# A minibinder against a Takahashivirus virion protein

The target is a Takahashivirus virion protein, or possibly one domain of it: MKLSFRAIKESLLNSINTIGTIIFTNERNLYIVGSNGQKLKISDLIVVESEDELNSLTEKIQNKLYLTKDNYKIYIWNGSIFKPITDGSNSKKRETITPLKGQSSFTVPFSFNTGGSLKIYRNGVFQDLNIDYTEDQNTNSILLKTPTDDDEIFTLIID

The starting binder has 63 residues: NFNFDYEEEFEFTVEQIIEVLKEFGVEVEEDMSFNAVMAKTVLFFKDNEPDPEDFFEKLMEYQ

The site includes the target's strand from L3 to I8, a largely hydrophobic surface around F24, L30, I32 and I42, and a patch around Y72 and T86. The binder meets it with an opening loop, a strand and three helices. All structures and binding effects here are predictions from modelled interfaces, not measurements.

Mutations always refer to the binder. Each trial modifies the running best, initially the starting binder, and is compared with it.

## The opening loop, the strand and helix 2

Problem 1. What happens with F4N in the opening loop, E11F in the strand and K46E in helix 2?

Solution. The modelled interaction gets much weaker, and the variant cannot be placed reliably. Previously, F4 lay against target A7, I8 and F24 through N26, E11 touched target K2, and K46 hydrogen-bonded to the backbone of target S43 and L45. Glutamate cannot donate those bonds, but no single mutation can be blamed.

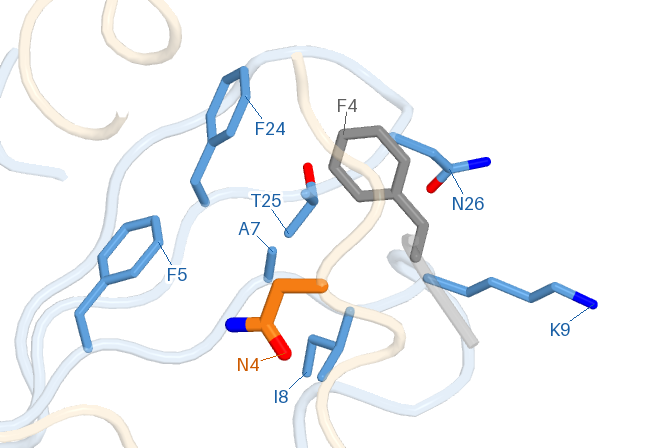
F4N, overlaid on the earlier pose near target A7, I8 and F24, with the old side chain gray, the new one orange and target residues blue. Here and below, any dashes link polar atoms that lie close in one sampled model; the text goes by what most predictions agree on, which may be fewer bonds.

Problem 2. How does A36V in helix 2 fare?

Solution. It is predicted to be harmless. Alanine grazes target Y72 and valine rests against it, without evident benefit. A36 stays.

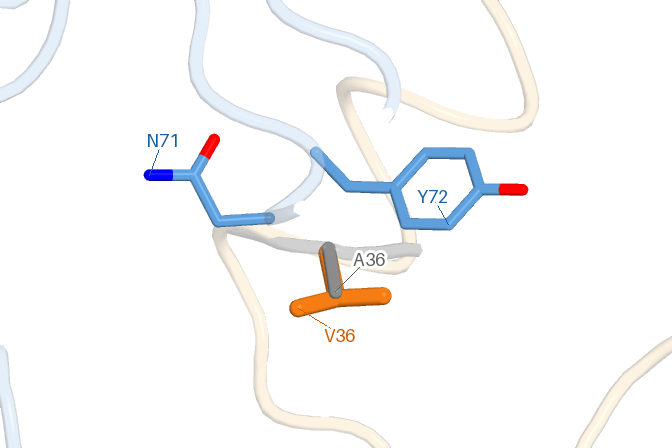
A36V beside target N71 and Y72.

Problem 3. What do E9G and E11H do to the strand?

Solution. Together they are expected to reduce affinity, and are dropped. Glycine gives up E9's hydrogen bond to target S4 and salt bridge with target R6, while histidine trades contact with target K2 for a hydrogen bond to S4. Glycine may also loosen the strand.

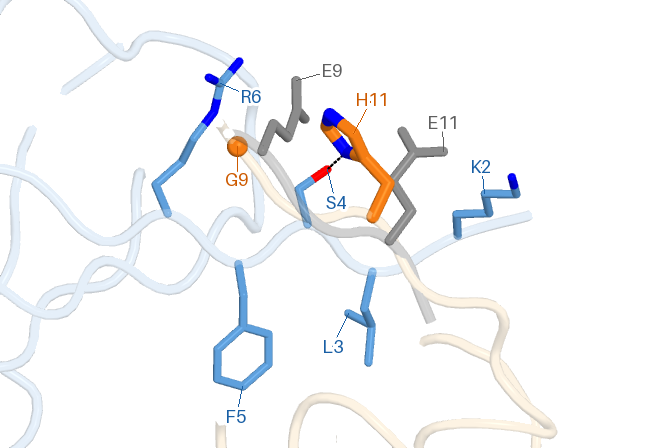
E9G and E11H opposite target K2 through R6.

Problem 4. What about E8G, earlier in the strand?

Solution. Predicted affinity is essentially unchanged. The hydrogen bond to target R6 uses the binder's backbone, which glycine also supplies. E8 stays.

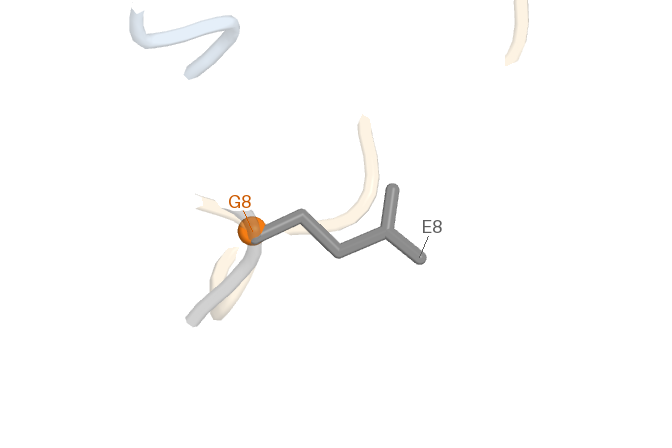
E8G, with no target residue close enough to draw.

Problem 5. How do F4Y in the loop and F12V in the strand fare together?

Solution. The modelled interaction gets stronger, making this the running best. In this model, Y4 keeps only target N26 from F4's broad footprint. V12, like F12, pairs with the backbone of target L3 and touches target F5. Binder L43 gains target K69, but the contacts do not clearly explain the improvement.

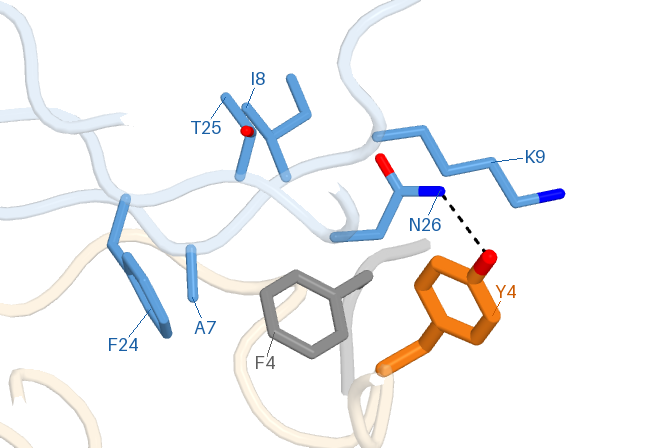
F4Y near target A7, I8, K9 and F24 through N26.

Problem 6. What follows from reversing one of those mutations with V12F?

Solution. The reversal is predicted to be harmful, so V12 stays. Both residues meet target L3 and F5, but with phenylalanine, binder F10 loses target F5 and binder Y4 loses target N26. Valine probably helps because it favors strands and crowds its neighbors less.

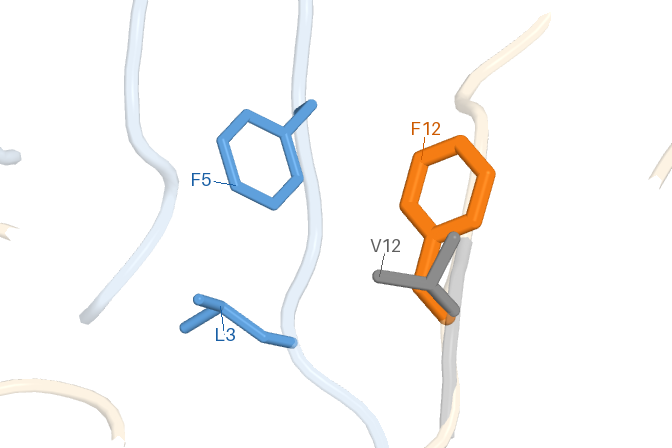
V12F beside target L3 and F5.

Problem 7. What does A36W do in helix 2?

Solution. The modelled interaction holds steady. Tryptophan leans on target Y72, while binder L43 loses target L67 and K69. As with valine, extra bulk brings no net gain, and A36 stays.

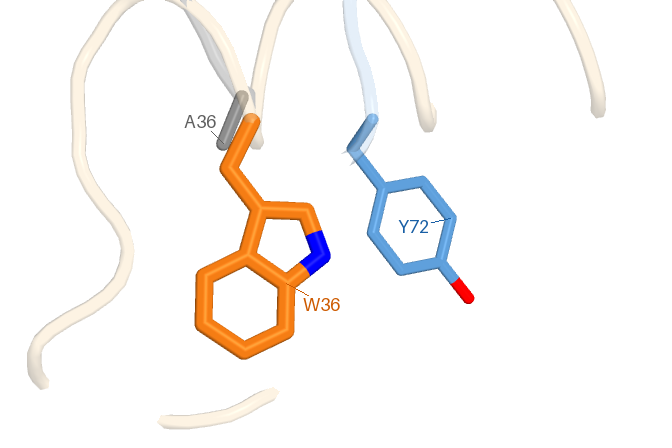
A36W beside target Y72.

## The middle of the strand

Problem 8. What happens when E9K reverses a charge?

Solution. It is expected to enhance affinity and joins the running best. Lysine still lies against target R6, but forfeits the salt bridge and the hydrogen bond to target S4. Charge pairing cannot explain this. Binder T41 gains target F5 and binder F56 gains target R6, so the interface may settle better overall.

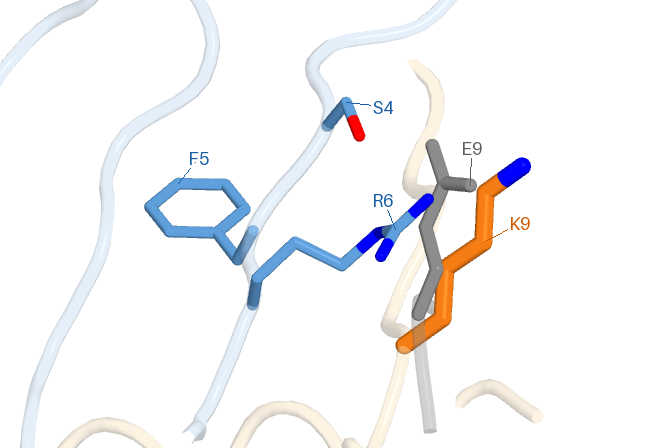
E9K near target S4, F5 and R6.

Problem 9. Does F10Y change anything?

Solution. It is predicted to be harmless. Either ring rests on target F5, and the backbone pairing with that residue survives. The hydroxyl seems to add nothing, so F10 stays.

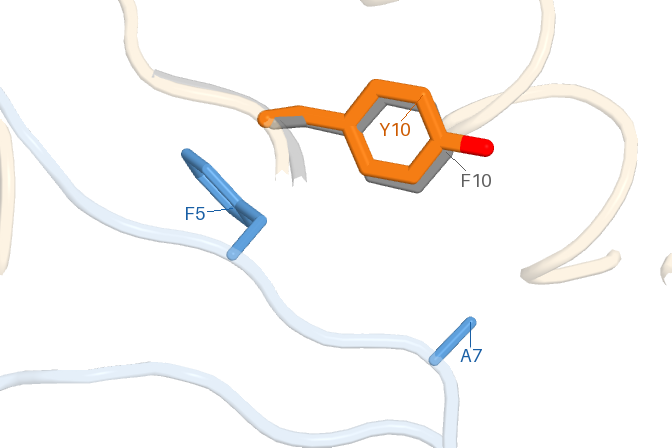
F10Y beside target F5 and A7.

## Helices 2 and 3 and the adjoining strand

Problem 10. What comes of F34W in helix 2 with P52M in helix 3?

Solution. Expected affinity stays about level, and neither is kept. W34 retains target M1 through L3, adding contact with target T86 and a hydrogen bond to target K2's backbone. Methionine, like proline, covers target F24 and L30. Binder D51 loses its salt bridge with target R28, perhaps offsetting the gains.

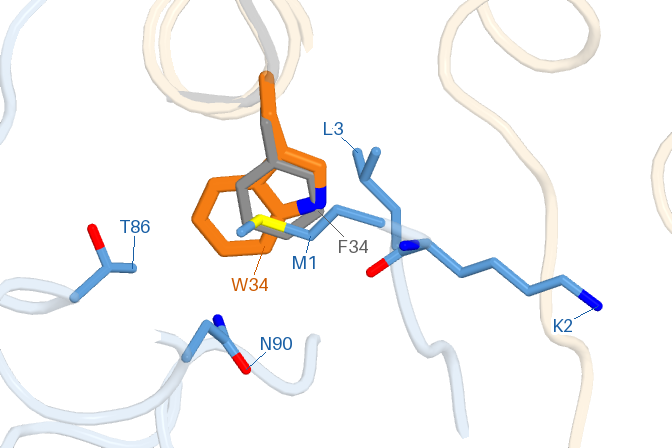
F34W near target M1, K2, L3 and T86.

Problem 11. How do K9R in the strand and F45M in helix 2 fare?

Solution. The modelled interaction gets weaker, and both are discarded. Arginine holds its positive charge near target R6. Methionine extends F45's contact with target L30 to I22 and I42, yet binder Y4 loses target A7 and I8. Either charge repulsion or losing the ring could contribute.

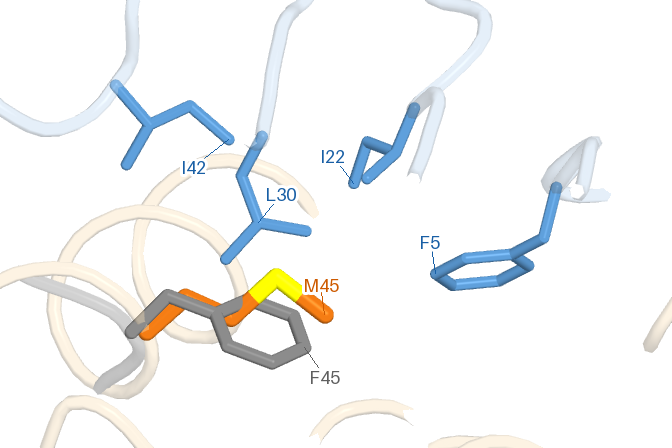
F45M among target F5, I22, L30 and I42.

Problem 12. What is the effect of N35F in helix 2?

Solution. It is predicted to be harmful, so N35 stays. Asparagine hydrogen-bonds to target T86, whereas phenylalanine only lies against target T86, G88 and S89. This polar loop seems to prefer a hydrogen-bonding partner.

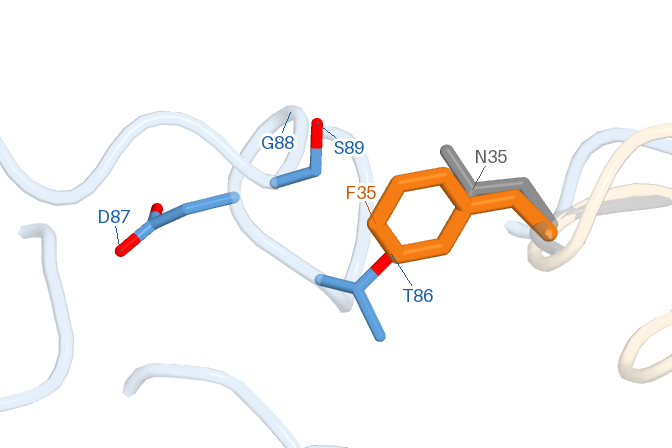
N35F beside target T86 through S89.

Problem 13. What do E53S, F56L and L59R do to helix 3?

Solution. They are expected to reduce affinity sharply, and none is kept. Serine loses E53's contact with target F24 and salt bridge with target R28. Leucine retains target F5 and F24 but loses R6 and A7. Arginine abandons L59's contact with target F5. The helix appears to need this coverage, though each mutation's share is unknown.

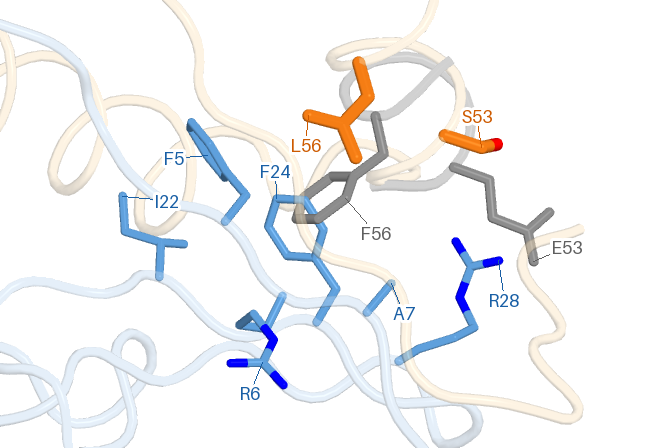
F56L and E53S near target F5, F24 and R28.

## From the opening loop to helix 2

Problem 14. What happens with Y4S in the loop, E11Y in the strand and M38V in helix 2?

Solution. The modelled interaction gets far weaker, with no dependable placement, so all are dropped. In the running best, Y4 spans target A7 through K9 and F24 through N26, E11 touches target K2, and M38 reaches target G20, I32 and T86. Shorter valine may leave a gap, but the cause is unresolved.

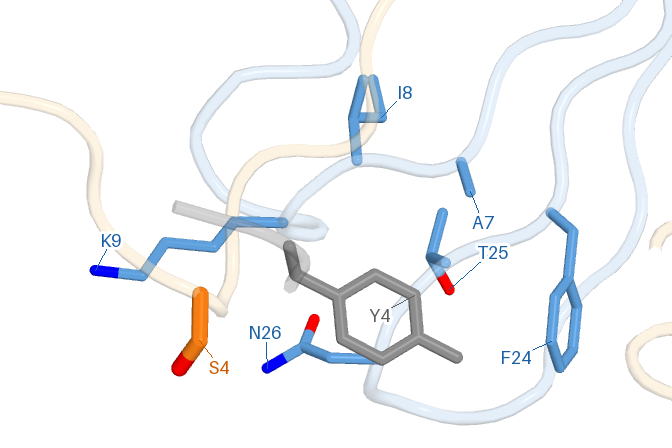
Y4S, overlaid on the earlier pose near target A7 through K9 and F24 through N26.

Problem 15. What does Y4N do alone?

Solution. Predicted affinity hardly moves, and Y4 stays. Asparagine merely brushes target K9, and binder D5 loses its salt bridge with that residue. The ring therefore looks dispensable, which shifts suspicion in trials 1 and 14 toward the other mutations.

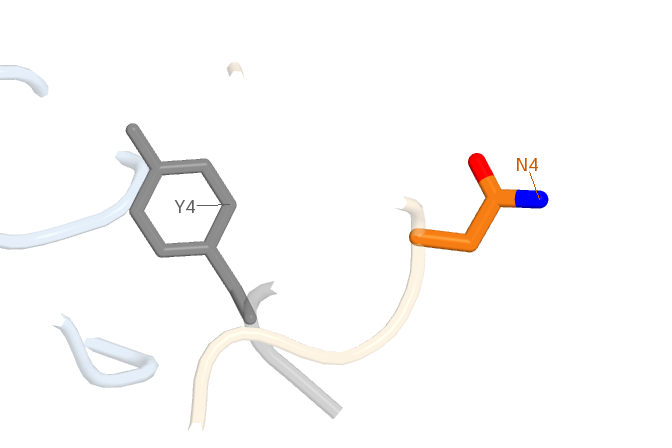
Y4N, with the old binder overlaid on the new pose and no target residue close enough to draw.

Problem 16. How does E7N in the loop fare with F34Y and A39G in helix 2?

Solution. The combination is predicted to be helpful and becomes the running best. N7 keeps target I8, loses target L12 and hydrogen-bonds to target R6. Y34 keeps target M1 and L3 but loses K2. Glycine withdraws from target Y72 and I74, while binder M32 and L43 gain Y72. Removing the methyl group may let them approach, but credit cannot be divided.

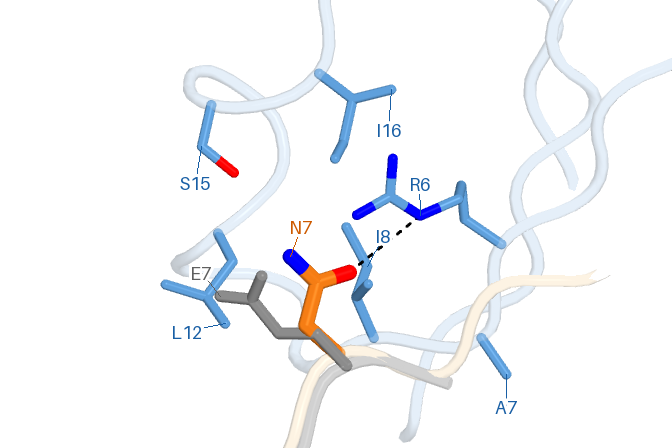
E7N near target R6, I8 and L12.

Problem 17. What comes of D5E in the loop with N35D in helix 2?

Solution. The modelled interaction is about as strong as before, and neither is kept. E5 loses D5's salt bridge with target K9. D35 preserves the hydrogen bond to target T86, consistent with a preference for small polar residues there.

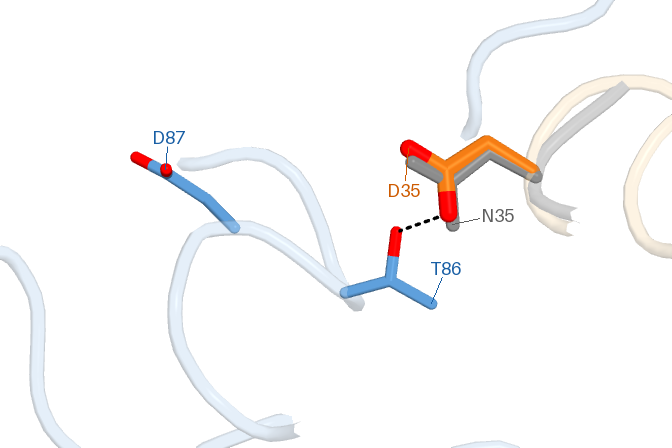
N35D beside target T86 and D87.

## The whole interface

The best design comes from trial 16 and carries F4Y, E7N, E9K, F12V, F34Y and A39G. Its interface is modelled with confidence, and its predicted binding is far stronger than the starting binder's.

Its sequence is: NFNYDYNEKFEVTVEQIIEVLKEFGVEVEEDMSYNAVMGKTVLFFKDNEPDPEDFFEKLMEYQ

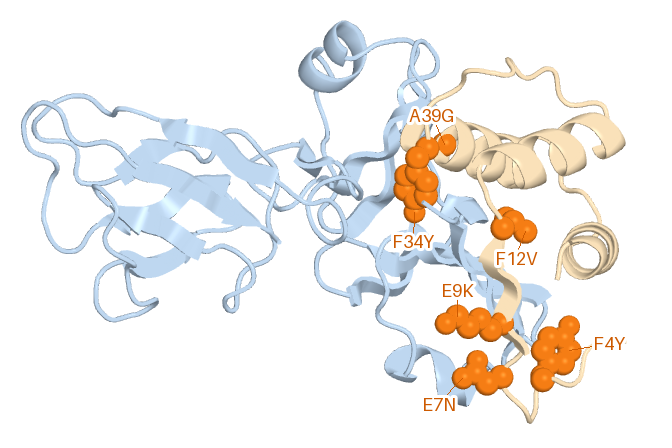
The final complex, with the target pale blue, the binder pale orange and side chains that differ from the start as orange spheres.

The predictions favor a binder strand that pairs with the target's backbone at L3, F5 and A7. Binder position 10 accepts phenylalanine or tyrosine, position 12 prefers valine to phenylalanine, and position 9 prefers lysine to glutamate despite nearby target R6.

In the models, binder M38, V42, L43, F45, F56 and L59 supply hydrophobic packing, the last two against target F5. Polar anchors include binder N35 at target T86, binder K46 at target S43's backbone, and binder D51 and E53 at target R28. Many of these were never varied alone. N7, Y34 and G39 are supported only as a group, while binder positions 4, 8 and 36 appear tolerant.

The predictions argue against phenylalanine at binder position 35 and against stripping helix 3 of its contacts. Rings at position 11, glycine or arginine at 9, M38V, F45M and K46E also deserve caution, although each appears only in combinations that weaken predicted binding.